# Substitutions in a helical minibinder against a Hydrogenophaga SmpA/OmlA protein

The target was a lipoprotein SmpA/OmlA domain-containing protein from Hydrogenophaga, possibly one domain of a longer chain.

Target sequence: MHPLFKRHFLALIASTLLLTACGGSDNEELHSKDLYGAYEVVTEGMSLTQLKTVIGTEPAGSRADGDDITIYTWVADEGSYLETTLHVNLQADYGVVGKTVLGPSGHKTASYL

The starting binder, 66 residues: GEIEIILLIIIMIRRKFYYYYYELQLEELRSKRGKNGEKLKRLLEIYFRFISSLNRIYFYFYKKIQ

Folding the sequences together gives this model.
Amino acid sequence: MHPLFKRHFLALIASTLLLTACGGSDNEELHSKDLYGAYEVVTEGMSLTQLKTVIGTEPAGSRADGDDITIYTWVADEGSYLETTLHVNLQADYGVVGKTVLGPSGHKTASYL
Amino acid sequence: GEIEIILLIIIMIRRKFYYYYYELQLEELRSKRGKNGEKLKRLLEIYFRFISSLNRIYFYFYKKIQ
């Protein structure tokens, strides 16, 4: 049974259901355990394409960190107690050089620089 | 009610601390020198002890609405 996500009930009505119905998968929402699991699987040198495959969704956002690194961010269980964030640092022409997960089950970080 | 508002405030405060924690980690990586690494580790431990306290307070109030 879906918990209905009462905090986000109105936000889900109009746009996300219609748009995601044609996406082919019902895994639009990430859960905290999925991001902790992804943290353990993400390894040095992975490409953005490999990251999207491992995590199962597009990142929620990205930003530059200097000239050569882009930080991609995934969020799970947004707005709830279980809200969890995964940050992955990608170096141009190399791939993953860092990863950080933050949430209610603890924090982990790794750097390969 | 009041209790639901308190639970939301705790989540928002926790989100702010996670954001600040991540920004501090990025600064440490960018410095590459690590000369303040021991102070940063102590600050991060204090932050995560505070987060643990917030989680305990969250569940205290959550139980009151059961």

The site spanned the target's strands, including Ile71, His87, Thr100, Leu102, His107 and Thr109, and adjoining loops bearing Tyr81, Glu83 and Pro104. The binder met it with two helices. Each variant was made from the best design so far, called the parent, and compared with it. All structures and binding effects here were predicted, not measured, and could be wrong.

## Lysine in place of Arg15, glutamine in place of Tyr22

Introducing these two substitutions in the first helix was predicted to lower binding sharply. Arg15 had formed a salt bridge with the target's Glu83, while Tyr22 had rested on its Ile71, His87 and Thr100. The variant could not be placed reliably, so neither the shorter cation nor the missing ring could be singled out.

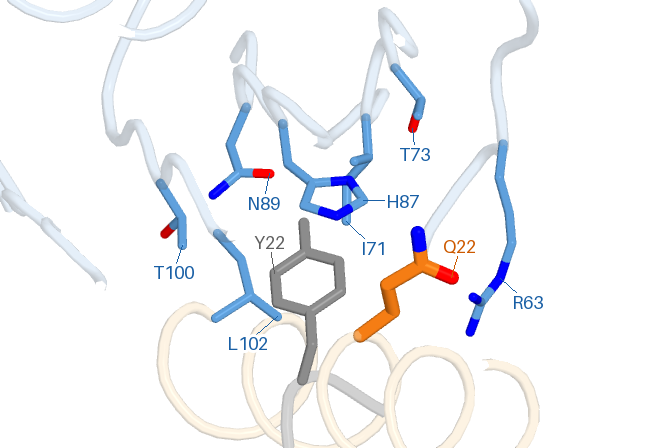
Glutamine in place of Tyr22 near the target's Ile71, His87 and Thr100, with the old side chain gray, the new one orange and target residues blue. Each close-up shows one of several predicted models, with close polar atoms joined by dashes; the text counts only contacts that most of the models share.

## Lysine in place of Leu8

One would expect this variant to bind more tightly than the parent, and it became the new parent. Neither side chain at this first-helix position touched the target consistently, so contacts did not explain the gain. A charge may simply have suited this very hydrophobic stretch of the binder.

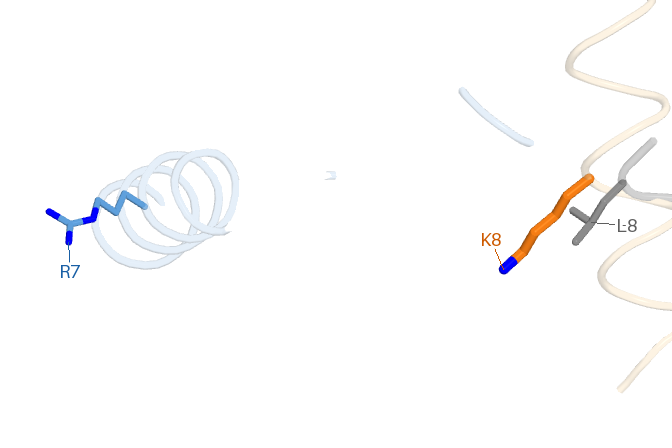
Lysine in place of Leu8, shown with the target's Arg7.

## Phenylalanine in place of Arg14 and of Tyr58

Under these substitutions, predicted affinity moved steeply downward. Arg14 had hydrogen-bonded to the backbone of the target's Tyr81, and Tyr58, in the second helix, had leaned on the same residue. Phenylalanine has no side-chain donor to replace that bond, but with two changes and no dependable pose the cause stayed open.

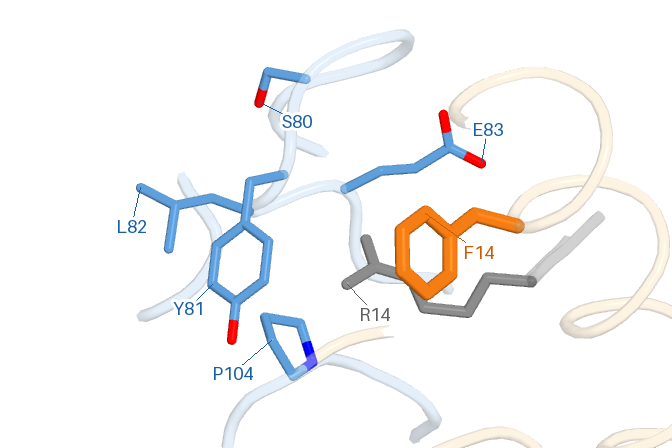
Phenylalanine in place of Arg14, laid onto the parent's pose, near the target's Ser80, Tyr81 and Glu83.

## Phenylalanine in place of Tyr21

This substitution was predicted to leave binding essentially intact, and the parent was retained. The ring still lay against the target's Leu102 and His107, although the hydrogen bond to His107 disappeared. Packing appeared to matter more here than the hydroxyl.

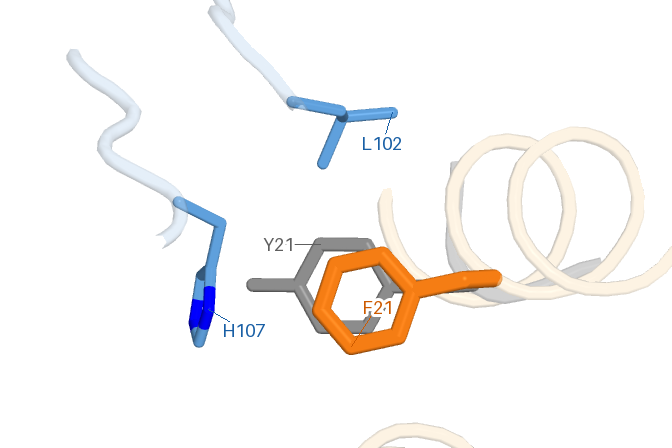
Phenylalanine in place of Tyr21 beside the target's Leu102 and His107.

## Methionine in place of Phe48

The variant with methionine here was expected to bind more tightly, and it was carried forward. Both side chains reached from the second helix to the target's His107, and the binder's Gln25 gained a hydrogen bond to the target's Thr100. Flexible methionine may have let the helices settle more closely than a rigid ring did.

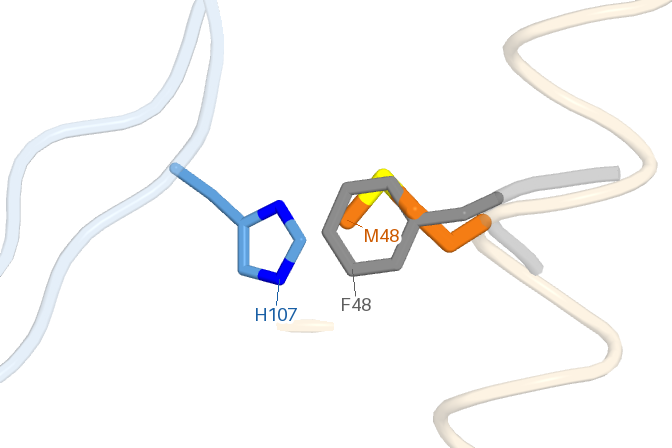
Methionine in place of Phe48 beside the target's His107.

## Aspartate in place of Gln25

With aspartate here, computed affinity fell steeply. Gln25 had hydrogen-bonded to both Thr100 and Thr109 of the target, whereas aspartate kept only its bond and packing with Thr109. It was probably too short to bridge the threonines, and its charge may have been costly to bury. New contacts from the binder's Leu26 and Arg30 did not compensate.

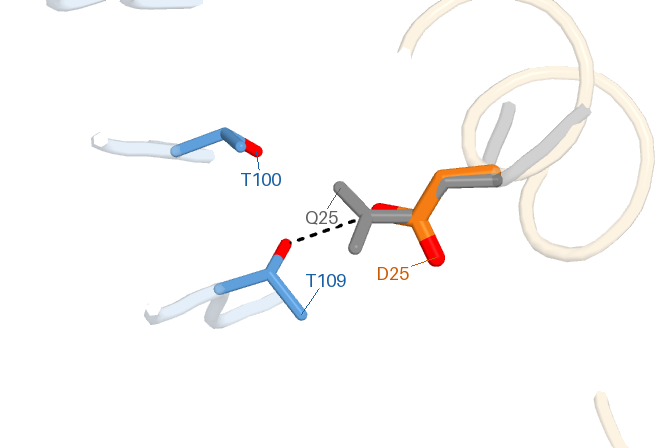
Aspartate in place of Gln25 near the target's Thr100 and Thr109.

## Valine in place of Tyr58, glutamate in place of Tyr62

Introducing this pair was predicted to raise binding, and the variant became the parent. Val58 still touched the target's Tyr81, and Glu62 joined it there, where Tyr62 had made no lasting contact. The binder's Asn55 shifted from Tyr81 to the target's Pro104, which Phe59 also reached, and Arg14 added a hydrogen bond to the backbone of the target's Ser80. Removing two bulky rings may have improved the fit around these loops, but the credit could not be divided.

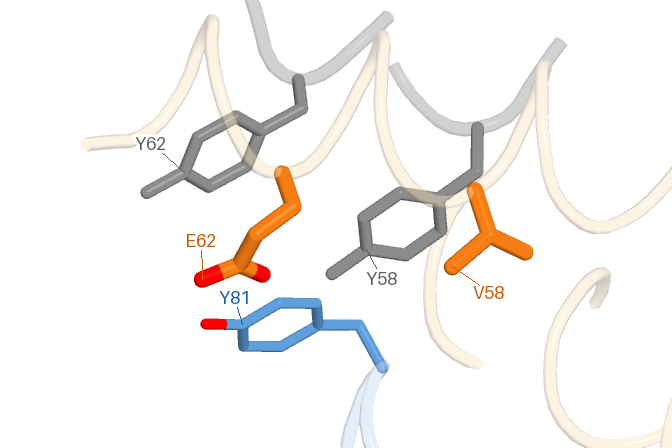
Valine in place of Tyr58 and glutamate in place of Tyr62 around the target's Tyr81.

## Lysine in place of Phe59

One would expect this variant to bind far more weakly than the parent. Phe59 had packed against the target's Tyr81 and Pro104, and lysine held on to neither. Those two rings presumably needed a broad nonpolar partner, which a flexible, charged chain could not provide.

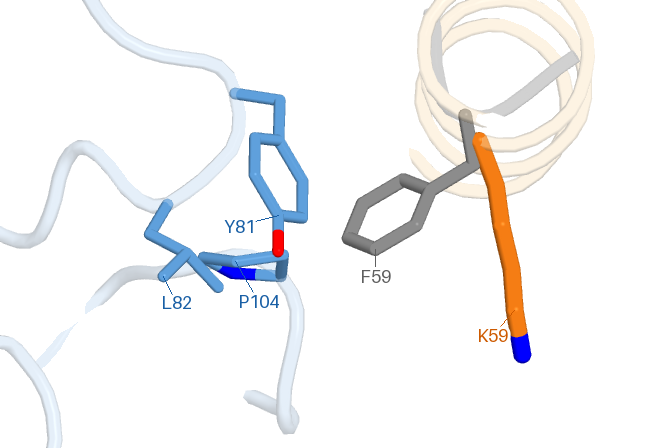
Lysine in place of Phe59 near the target's Tyr81, Leu82 and Pro104.

## Phenylalanine in place of Tyr22, lysine in place of Phe59

Under this combination, modelled affinity dropped a long way. Phe22 preserved the packing on the target's Ile71, His87 and Thr100, while Lys59 again lost Tyr81 and Pro104. Gains elsewhere, including a hydrogen bond from the binder's Asn55 to the backbone of the target's Gly103, were no remedy. Lys59 alone had already produced a large loss.

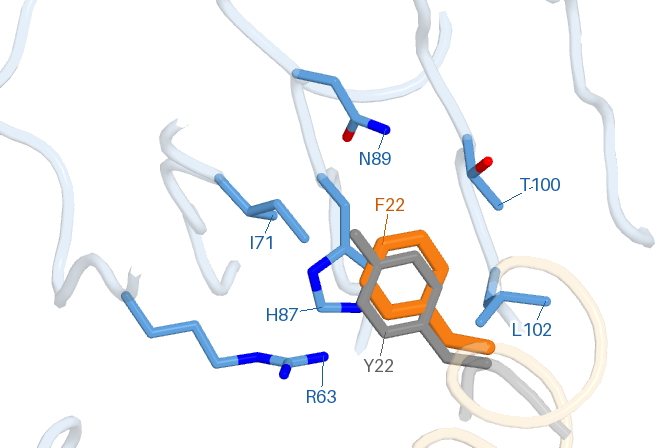
Phenylalanine in place of Tyr22 near the target's Ile71, His87 and Thr100, with the parent laid onto the new pose.

## Lysine in place of Arg14, phenylalanine in place of Tyr22

These substitutions were predicted to lower binding greatly, and no trustworthy pose emerged. Arg14 had bonded to the backbone of the target's Ser80 and Tyr81, and Tyr22 had covered the patch around its Ile71. Lysine keeps the charge but lacks arginine's reach and spread of donors, a plausible cause that this pair alone could not establish.

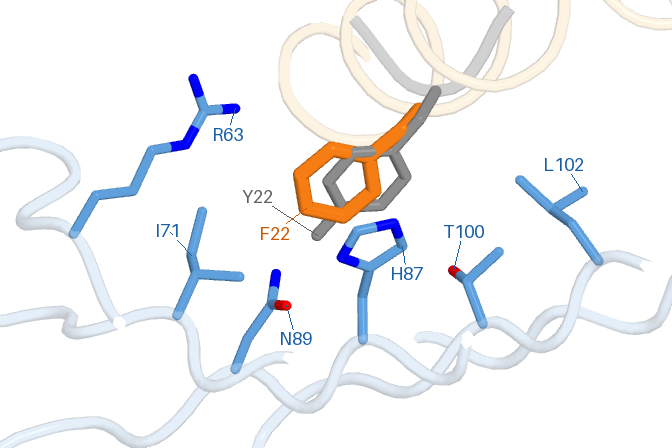
Phenylalanine in place of Tyr22 near the target's Ile71, His87 and Thr100.

## Valine in place of Leu29

The valine variant was expected to bind about as tightly as the parent, which stayed in place. Leu29, in the first helix, had touched the target's Ser111, and the shorter valine no longer did so consistently. That contact seemed to contribute little.

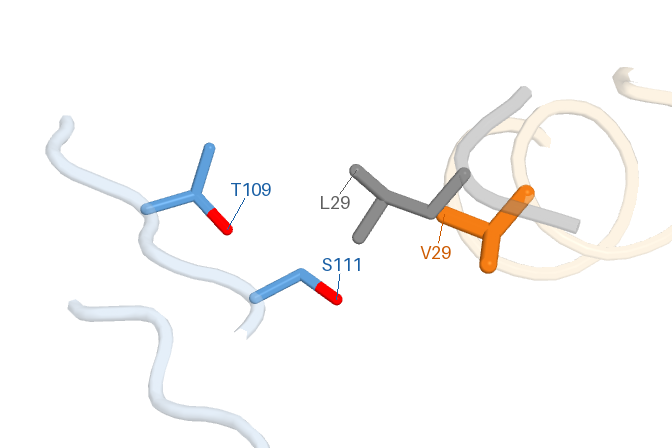
Valine in place of Leu29 near the target's Thr109 and Ser111.

## Tyrosine in place of Met48

Under this substitution, predicted affinity moved downward. Tyrosine still packed against the target's His107, so no lost contact accounted for the decline. Since phenylalanine had also fared worse than methionine, an aromatic ring was probably too bulky or rigid here.

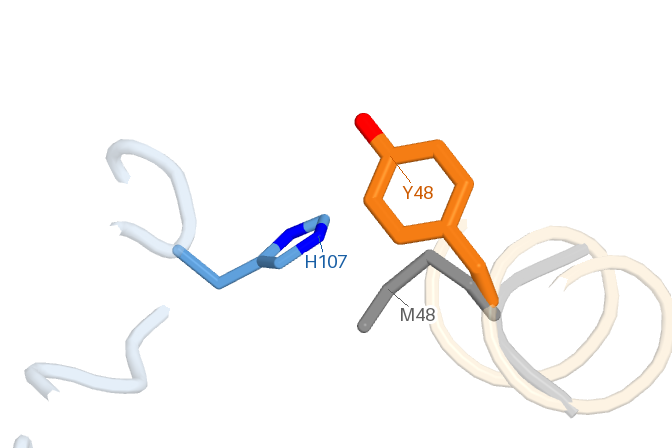
Tyrosine in place of Met48 beside the target's His107, with the parent laid onto the new pose.

## Aspartate in place of Gln25, lysine in place of Phe59

Introducing both was predicted to weaken binding severely, as each had separately. Asp25 lost the hydrogen bonds to the target's threonines and only grazed Thr109, while Lys59 left the target's Tyr81 and Pro104. The binder's Arg14 also lost its bond to the target's Ser80.

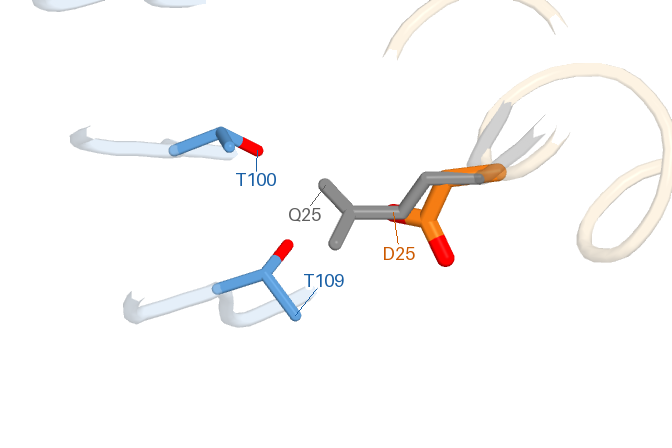
Aspartate in place of Gln25 near the target's Thr100 and Thr109.

## Threonine in place of Leu29

One would expect this variant to bind about as tightly as the parent, and it was not adopted. Threonine only brushed the target's Ser111, against which leucine had packed. As with valine, the result suggested a tolerant position, even for a polar group.

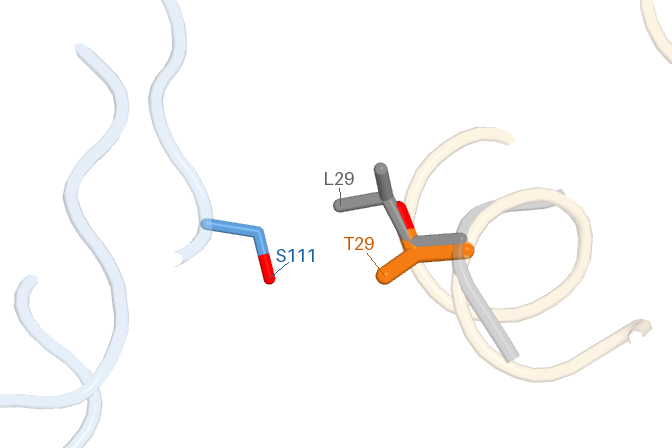
Threonine in place of Leu29 near the target's Ser111, with the parent laid onto the new pose.

## Phenylalanine in place of Tyr22

With this substitution alone, computed affinity hardly moved, and the parent stood. The ring kept its contacts with the target's Ile71, His87 and Thr100, and the binder's Leu26 gained one with Ile71. The hydroxyl therefore appeared dispensable, which pointed to Lys14 as the main liability in the earlier pairing with Phe22.

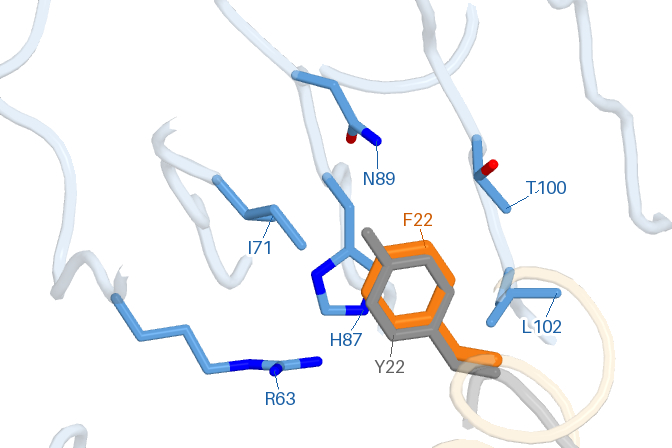
Phenylalanine in place of Tyr22 near the target's Ile71, His87 and Thr100, with the parent laid onto the new pose.

## Arginine in place of Leu26

Introducing arginine was predicted to leave binding about the same, so the parent was kept. Leu26 had only skimmed the target's Arg63, Ile71 and Asn89. Arginine packed against Ile71 and formed a salt bridge with the target's Asp65, but came close to the positive Arg63, and the binder's Leu29 lost the target's Ser111. Gains and costs may have cancelled.

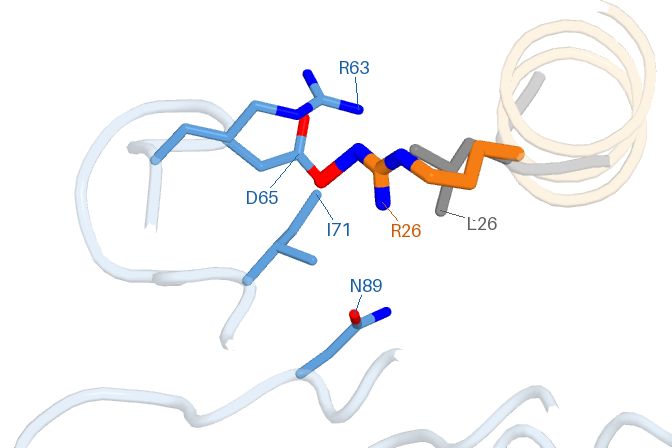
Arginine in place of Leu26 among the target's Arg63, Asp65, Ile71 and Asn89.

## Phenylalanine in place of Val58

This variant was expected to bind much more weakly than the parent. Phe58 still contacted the target's Tyr81, but the pose shifted. The binder's Phe59 lost the target's Tyr81 and Pro104, and Arg14 lost its bond to Ser80. Tyrosine had occupied this position in earlier parents, but the closer fit reached with Val58 and Glu62 apparently left no room for a ring.

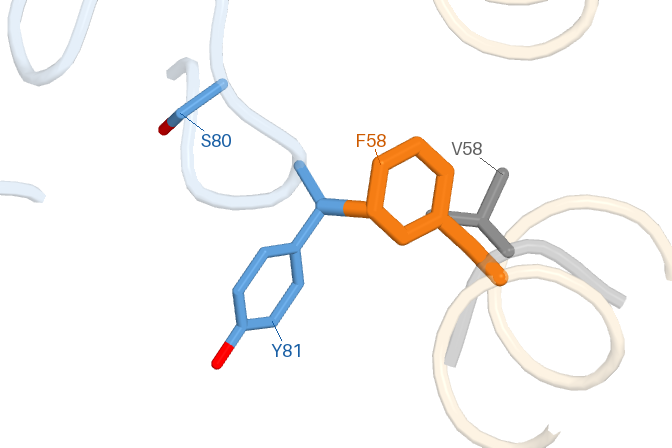
Phenylalanine in place of Val58 near the target's Ser80 and Tyr81, with the parent laid onto the new pose.

## Lysine in place of Tyr18

Under this substitution, predicted affinity moved far downward. Tyr18, in the first helix, had lain against the target's Leu102 and Gly103 and hydrogen-bonded to the Gly103 backbone. Lysine kept Leu102 but bonded instead to the target's Thr85 and the backbone of Glu83. The binder's Glu62 gained contacts with the target's Ser80 and Tyr81, while Phe59 lost Pro104. The new polar bonds evidently could not replace a well-seated ring.

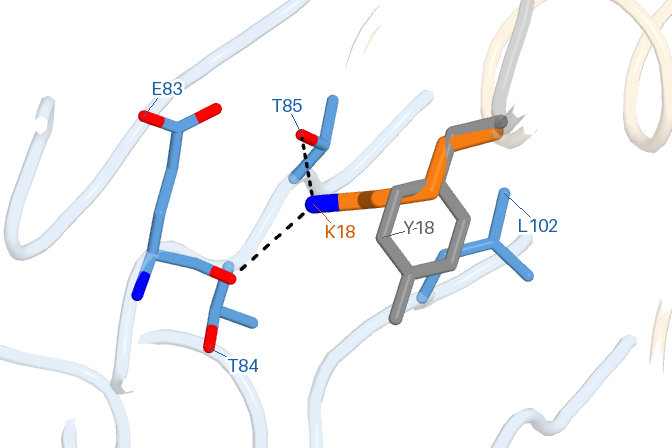
Lysine in place of Tyr18 near the target's Glu83, Thr85 and Leu102, with the parent laid onto the new pose.

## The resulting design

The best design carried Lys8, Met48, Val58 and Glu62. It was predicted to bind far better than the start, with a confidently modelled interface.

Its sequence: GEIEIILKIIIMIRRKFYYYYYELQLEELRSKRGKNGEKLKRLLEIYMRFISSLNRIVFYFEKKIQ

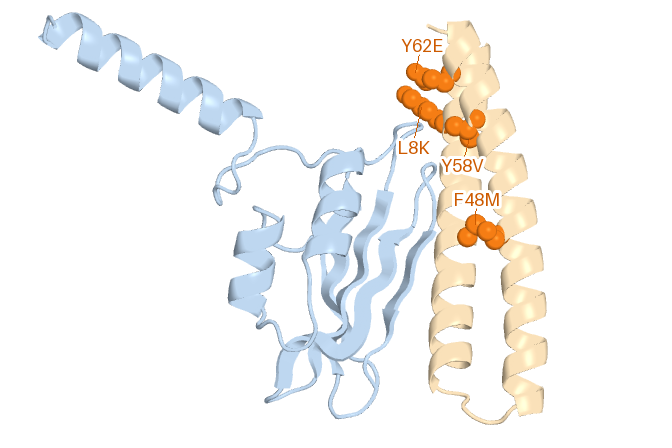
The whole final complex, with the target pale blue, the binder pale orange and the side chains that differ from the start as orange spheres.

## What this target wanted from a binder

On the binder's first helix, the predictions favored arginine at 14 for the backbone of the target's Ser80 and Tyr81, tyrosine at 18 against its Leu102 and Gly103, and glutamine at 25 between its Thr100 and Thr109. Either tyrosine or phenylalanine served at 21, over the target's Leu102 and His107, and at 22, over its Ile71, His87 and Thr100. Salt bridges from the binder's Arg15, Glu23 and Arg30 to the target's Glu83, Arg63 and Asp65 remained, though none was tested alone.

On the second helix, the predictions favored flexible methionine at 48 beside the target's His107, and phenylalanine at 59 across its Tyr81 and Pro104, flanked by a small Val58 together with Glu62. Away from the interface, lysine was preferred to leucine at 8, and positions 26 and 29 tolerated the changes tried. The choices to avoid, by these predictions, were lysine at 18 or 59 and probably at 14, aspartate at 25, and aromatic bulk at 48 or, alongside Glu62, at 58.